Designing a minibinder against universal stress protein UspA12

The starting design is a 66-residue minibinder modelled against UspA12 from Methanosarcinaceae. Its second helix lies across a target helix and the target's N-terminal loop, while its second strand pairs with a target strand near the C-terminus. All structures here are computed, and each gain, loss or tie in binding is a prediction rather than a measurement.

Target sequence: MMSEFYRNIVIATDGSENSLKAISYGIEIAKLSGATVHALYVIDITSFSSIPMDAGWEAIYDTLRGEGEKAISMVQERGKVSGVEVREVLLEGHPSNEIINFAEKNNADLIVVGTLGKTGLDRFLMGSVAEKVVRGSKVPVLVVRSEKQD

Starting design: MEEDEKYFYVVTERNDDDIFREIFEGEDEEELRRILLILRILRQLIKRNGEPLYLNINGVLFELIP

Co-folded model of the target and the binder:
């Protein structure tokens, strides 16, 4: 019964520690609902345009790609331990747009993102990507707040 | 700030069903069932972990507390 309503969950990670708790919650929700997880990292190509470095773009890109691959591989590892199918997705573009578009195209039932913030009703210390996903998504968005900041 | 209070709606297990029915009044019944399913799962996790979760639906951010 639950698998009829939940097919796809997108876990969007930026590779930072503020996404670690979100990954754990996303995997557990997928386990309880029978959904497949799409572990999504977006290489932010707009960061290149704000840094006019012709000779360095390939090295910067390779570094970001490597960090993205590491981040989505960690989601895969946690999914494997929990018996959850995880598909690794590495995209390039404007992060919030790519997350929203991917979720809609793949009929996601939920997007999971992490953020930093104090407990209670304090304003989220969301990065601009997480805030834009929350504001622009027609797919429900679970925001998981990290309690520690490194 | 008032924006935090304007966009946060504190939801307990006792009243979440009524709140989400009101929000989805006149909407697709299947969409409501999906929302209620996620709420049930999130409540299980909130009870187990003892901390709130935040769910955004249609531009409204809900703080789900124990």

Binder Ile41, Leu42 and Leu45 gather around target Ile29, with binder Arg48 and Glu51 forming salt bridges to target Glu28 and Lys21. Binder Tyr54 and Asn56 make backbone hydrogen bonds to target Val143 and Val141. All mutations are in the binder, and each design is built from and compared with the working design, the best so far.

Leu45→Arg with Leu61→Val is predicted to be strongly deleterious, and no reliable binding mode emerges. Leu45 normally rests on target Tyr25 and Ile29, a greasy surface that probably suits a charge poorly. Shortening Leu61, which lies against target Phe124, may also contribute.

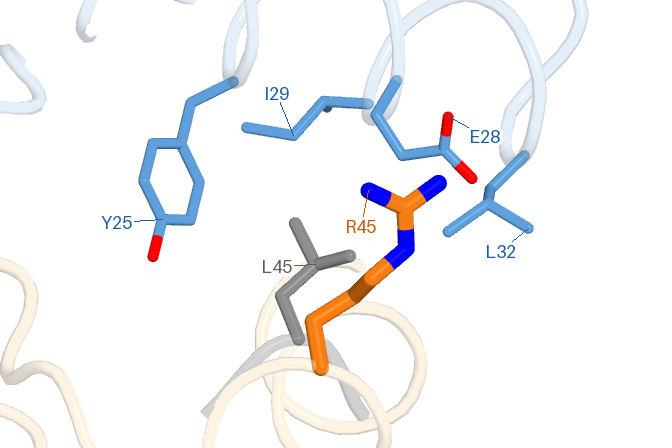
Leu45→Arg, overlaid on the earlier pose near target Tyr25, Glu28, Ile29 and Leu32, with the old side chain gray, the new one orange and target residues blue. Throughout, dashed lines are the polar contacts of just the one model drawn; the text goes by what most predictions agree on, which may be fewer bonds.

Arg34→Ser with Leu42→His is also a much poorer predicted binder, with no dependable placement. Serine has little to offer target Phe5, where Arg34 sits, and histidine is polar for Leu42's site against target Ile29 and Leu142. Either could be responsible.

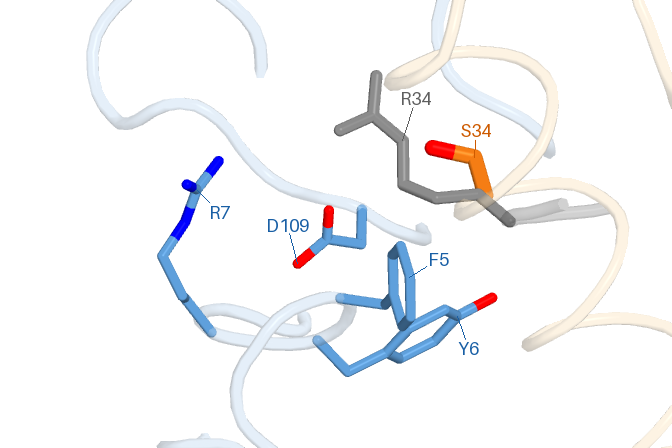
Arg34→Ser, overlaid on the earlier pose near target Phe5, Tyr6, Arg7 and Asp109.

Leu53→Ile with Tyr54→Phe is predicted to impair binding. Ile53 keeps target Tyr25 and adds Leu142. Phe54 preserves the backbone pairing but trades target Val143 and Arg145 packing for Phe124. Lacking a hydroxyl, it also loses the hydrogen bond to Arg145, a plausible cost.

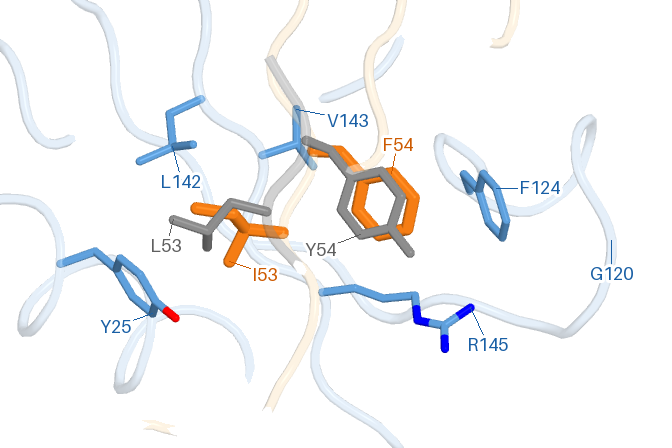
Tyr54→Phe and Leu53→Ile beside target Tyr25, Phe124, Leu142, Val143 and Arg145.

The design with Ile38→Leu and Leu55→Glu is predicted to be strongly deleterious and cannot be placed with confidence. The first swap is conservative, at a contact with target Tyr6. The second seems the likelier problem, putting a charge where Leu55 grazes the nonpolar target residues Leu110, Pro140, Val141 and Leu142.

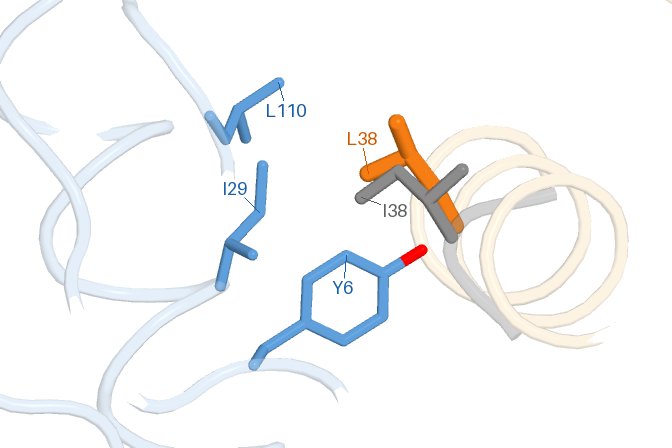
Ile38→Leu beside target Tyr6, Ile29 and Leu110.

Glu5→Ile with Asn56→Gln is predicted to improve binding. Glu5 has no lasting contact, whereas Ile5 lies against target Val134 and Arg135. The longer Gln56 keeps the strand pairing and the hydrogen bond to the backbone of target Val134, and reaches that of Ser137 too. Both may help, and this becomes the working design.

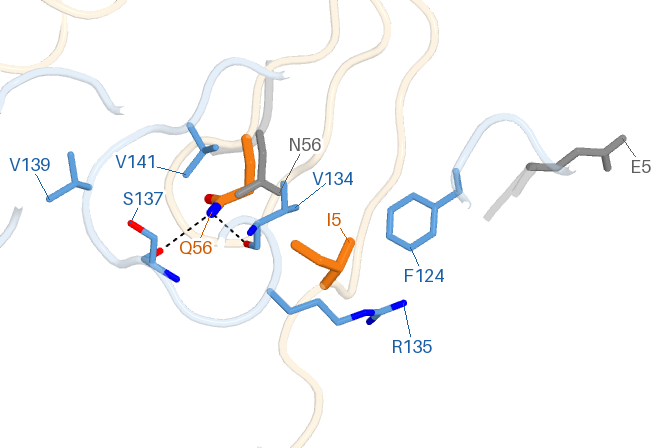
Asn56→Gln and Glu5→Ile beside target Val134, Arg135, Ser137 and Val141.

Arg48→Lys with Leu55→Val gives a poorer predicted binder. Lys48 retains the salt bridge to target Glu28, and Val55 settles against target Leu142. The cost may be indirect, since binder Leu42 loses target Ile29 and binder Ile5 loses target Val134.

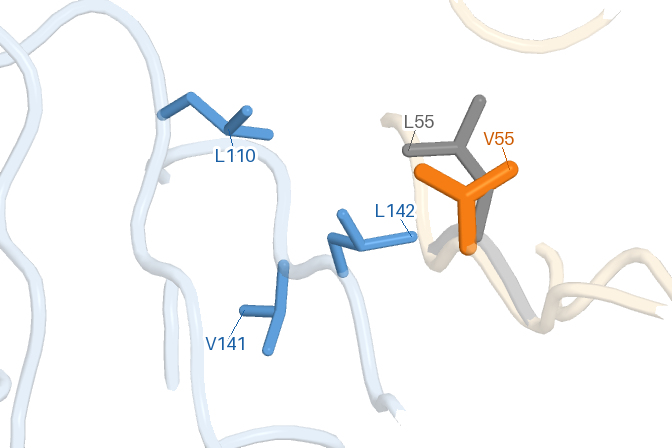
Leu55→Val beside target Leu110, Val141 and Leu142.

Together, Ile41→Thr, Leu53→Val and Tyr54→Val are predicted to be deleterious. Thr41 holds target Ile29 but gives up Leu32 and Ser33, while Val53 keeps leucine's partners. Val54, like Phe54, contacts target Phe124 and loses Arg145, again suggesting that the tyrosine matters.

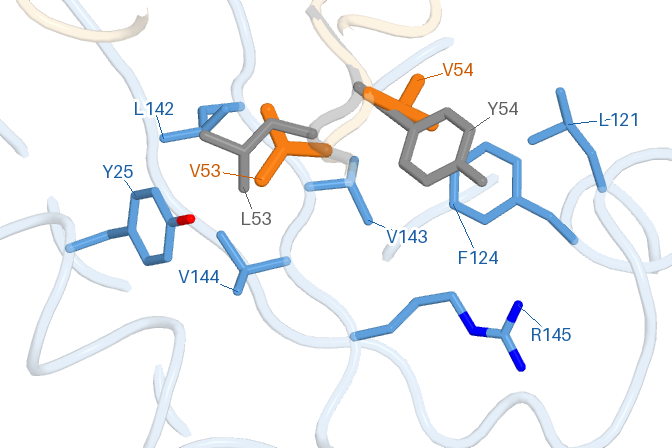
Tyr54→Val and Leu53→Val beside target Tyr25, Phe124, Leu142, Val143 and Arg145.

Combining Glu3→Ile, Ile38→Leu and Asn58→Glu is predicted to be beneficial. Position 3, previously unengaged, now lies against target Arg135 and makes a backbone hydrogen bond with it. Leu38 adds target Leu110 to its Tyr6 contact, while Glu58 finds no stable partner. All three enter the working design. Their shares are unknown, but leucine's acceptance here points further to Leu55→Glu as the earlier liability.

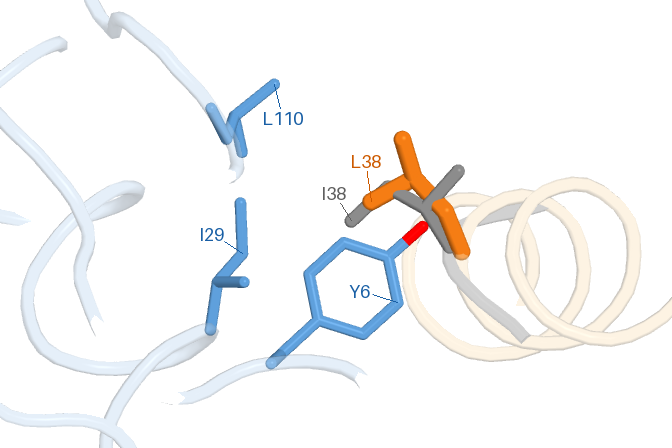
Ile38→Leu with target Tyr6, Ile29 and Leu110 nearby.

Arg34→Tyr with Gln56→Trp is predicted to impair binding severely. In the working design Arg34 binds target Phe5 and Tyr6 and forms a salt bridge with Asp109; Tyr34 only rests on Tyr6. Trp56 covers target Met126, Val134 and Val143 but loses glutamine's side-chain hydrogen bonds. Aromatic bulk apparently does not make up for the lost polar contacts.

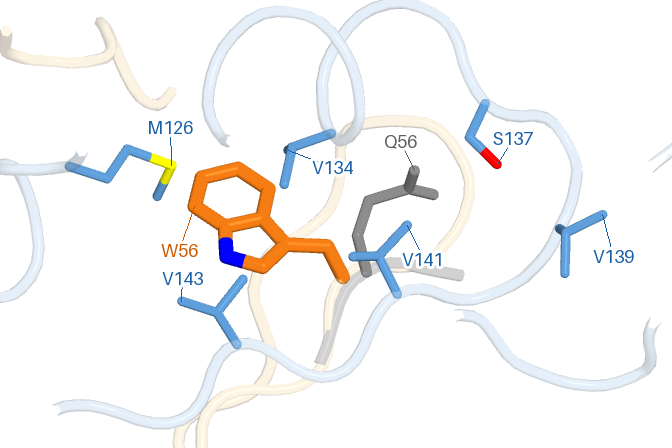
Gln56→Trp beside target Met126, Val134, Ser137, Val141 and Val143.

Arg34→Lys with Leu37→Glu yields a better predicted binder. Lys34 keeps the salt bridge to target Asp109 and lies along Phe5, Tyr6 and Asp109. Glu37 keeps target Phe5, adds Tyr6 and hydrogen-bonds to Ser3. Long chains with charged tips seem to suit this mix of rings and polar groups, and both mutations join the working design.

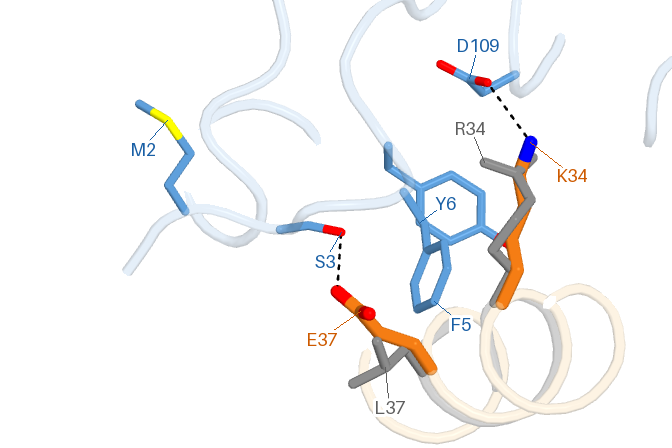
Arg34→Lys and Leu37→Glu beside target Ser3, Phe5, Tyr6 and Asp109.

Glu25→Gly with Asn49→His is predicted to be neutral. Binder position 25 stays out of contact. His49 still leans on target Tyr25 but moves its hydrogen bond from that residue to Glu28, perhaps an even trade. Neither mutation is kept.

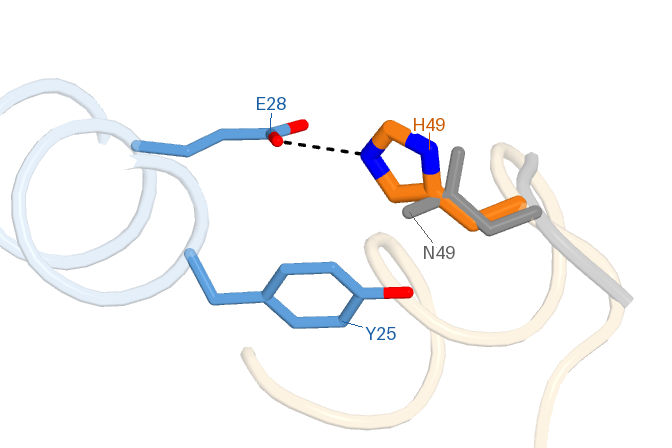
Asn49→His beside target Tyr25 and Glu28.

Glu30→Arg with Phe62→Leu is a poorer predicted binder. Arg30 stays on target Phe5 and gains a salt bridge to Glu4, but binder Lys34 loses its bridge to target Asp109. Position 62 has no regular target contact either way, so any effect there is presumably through the binder's fold.

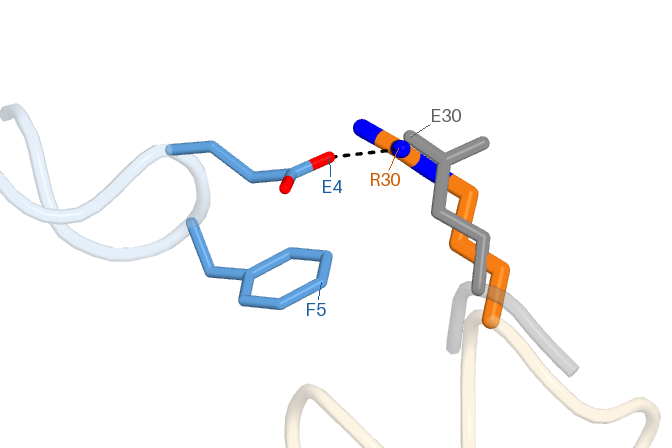
Glu30→Arg beside target Glu4 and Phe5.

Glu2→His with Leu38→Trp is predicted to be highly deleterious. His2 gives up only a glancing contact with target Arg135. Trp38 reaches target Tyr6, Asp109 and Leu110, but binder Lys34 loses packing on Tyr6 and Asp109, and binder Glu37 loses target Ser3. The large ring probably crowds its neighbours.

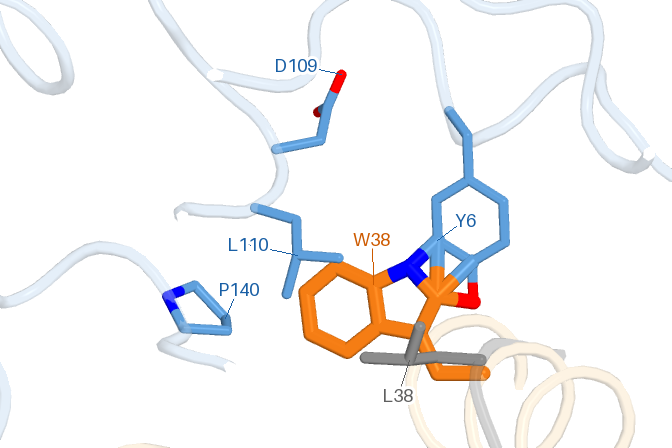
Leu38→Trp beside target Tyr6, Asp109, Leu110 and Pro140.

With Ile3→Phe and Leu55→Pro, predicted binding is greatly impaired and no credible complex forms. Phenylalanine may fit poorly where Ile3 meets target Arg135, Ser137 and Lys138. Proline is the stronger suspect, since it lacks a backbone NH and could distort the strand that pairs with the target.

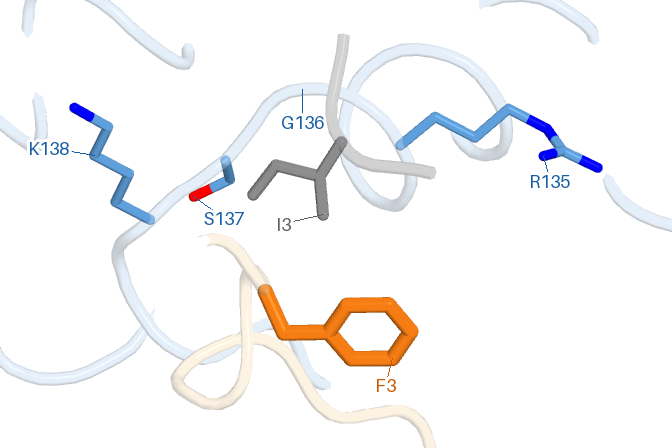
Ile3→Phe, overlaid on the earlier pose near target Arg135, Gly136, Ser137 and Lys138.

Met1→Pro, Glu30→Arg and Leu61→Met are together predicted to be neutral and are not kept. Pro1 skims target Gly136, Arg30 stays on target Phe5, and Met61 exchanges a faint contact with target Met126 for packing on Phe124. Arginine's tolerance here hints that Phe62→Leu caused the earlier loss, though neither design isolates it.

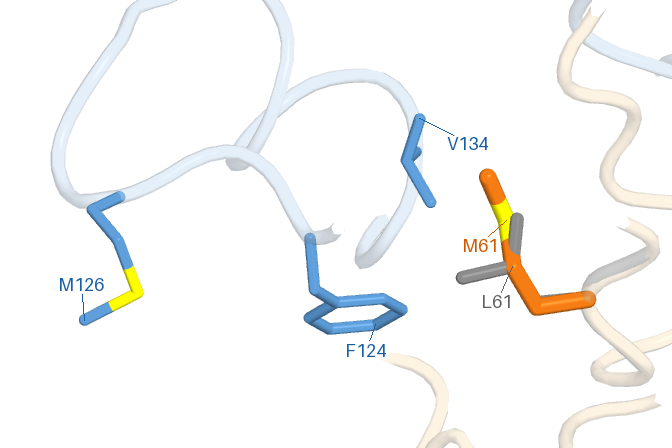
Leu61→Met beside target Phe124, Met126 and Val134.

Leu42→Gln with Arg48→His makes a far poorer predicted binder. The polar Gln42 only brushes target Ile29 and Leu142, where leucine sits firmly. His48, shorter and mostly uncharged, loses the salt bridge to target Glu28. Both losses plausibly count.

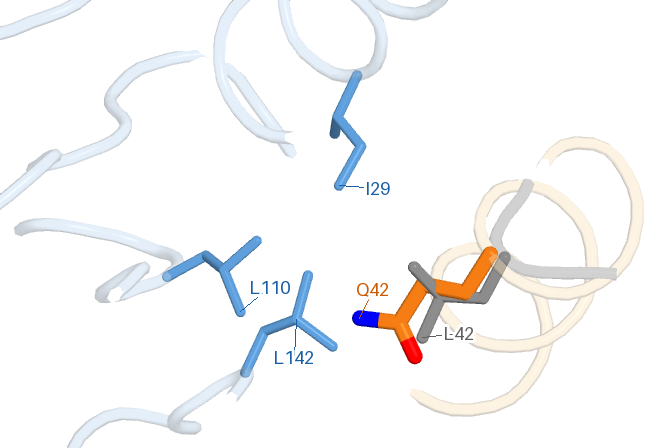
Leu42→Gln beside target Ile29, Leu110 and Leu142.

Leu38→Trp, Arg48→Lys and Ile57→Arg are predicted to impair binding sharply. Trp38 now leaves target Tyr6 and Leu110 for Ile9, Ile29 and Ser33, and binder Lys34 again loses contacts. Lys48 hardly reaches target Glu28, while Arg57 gains packing on target Pro140. Tryptophan again looks too large, although the lost salt bridge may matter too.

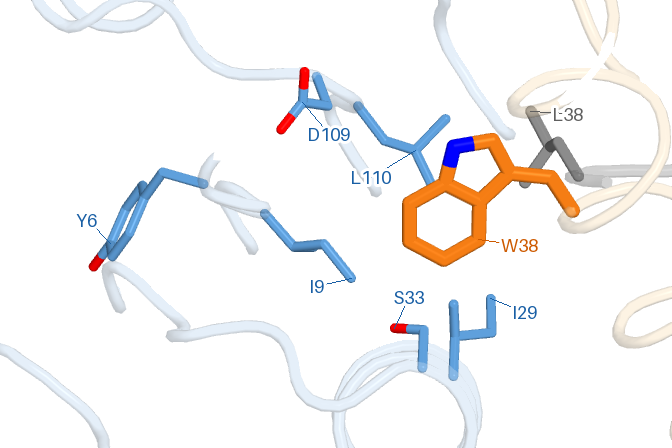
Leu38→Trp beside target Tyr6, Ile9, Ile29, Ser33 and Leu110.

Glu37→Asp with Glu51→Val is predicted to be deleterious. Asp37 keeps target Ser3 and Phe5 but, one carbon shorter, misses Tyr6. Val51 touches target Glu147 and cannot replace glutamate's salt bridge to target Lys21.

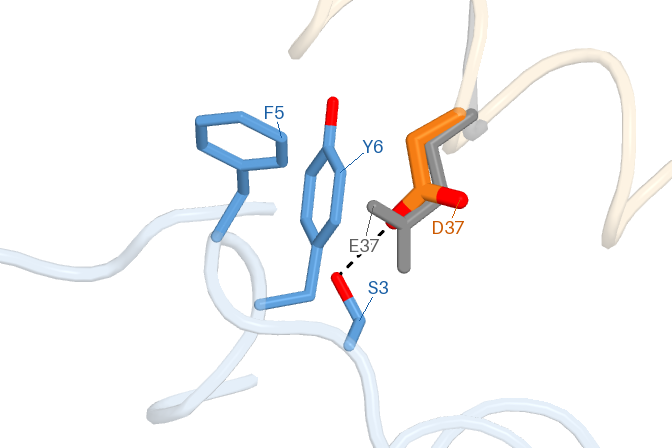
Glu37→Asp beside target Ser3, Phe5 and Tyr6.

Arg33→Tyr with Lys34→Leu is predicted to impair binding. Arg33 and Lys34 form salt bridges to target Glu4 and Asp109 respectively, and both lie on Phe5; neither replacement holds a contact. Binder Glu30 and Glu37 lose contacts too, suggesting that the positive charges anchor this end of the helix.

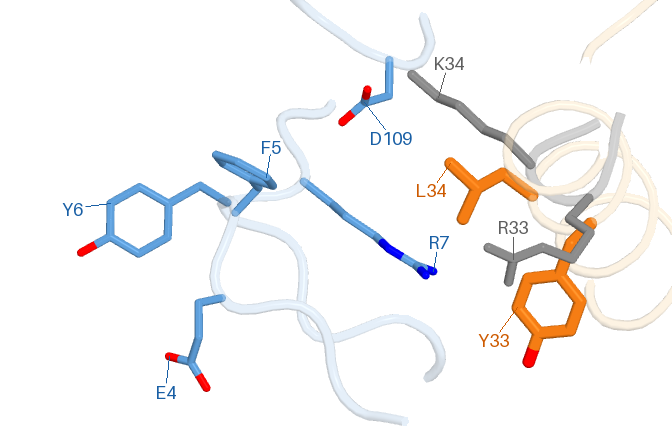
Lys34→Leu and Arg33→Tyr beside target Glu4, Phe5, Tyr6 and Asp109.

The best design overall carries Glu3→Ile, Glu5→Ile, Arg34→Lys, Leu37→Glu, Ile38→Leu, Asn56→Gln and Asn58→Glu. It is a far better predicted binder than the start, and its interface is modelled with confidence.

Final design: MEIDIKYFYVVTERNDDDIFREIFEGEDEEELRKILELLRILRQLIKRNGEPLYLQIEGVLFELIP

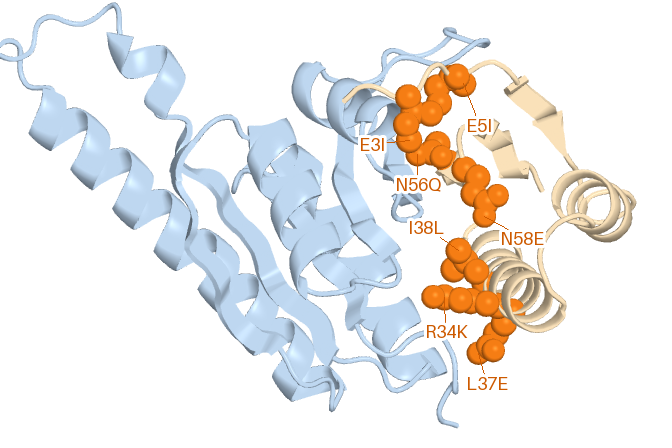
The final complex, with the target pale blue, the binder pale orange and side chains that differ from the start as orange spheres.

The predictions favor a nonpolar centre on the binder helix: leucine at 38 against target Tyr6 and Leu110, and Ile41, Leu42 and Leu45 around target Ile29. At the edges they favor long charged side chains, with binder Arg33, Lys34, Glu37, Arg48 and Glu51 meeting target Glu4, Asp109, Ser3, Glu28 and Lys21 respectively. The binder strand does best with leucines at 53 and 55, Tyr54 bonded to target Arg145, and Gln56 reaching the backbone of target Val134 and Ser137. Nearby, binder Ile3 adds contact around target Arg135.

Because mutations came in groups, these preferences are inferences. The predictions argue against polar or charged residues at binder positions 41, 42 and 45, tryptophan at 38 or 56, glutamate or proline at 55, and uncharged replacements at the salt bridges.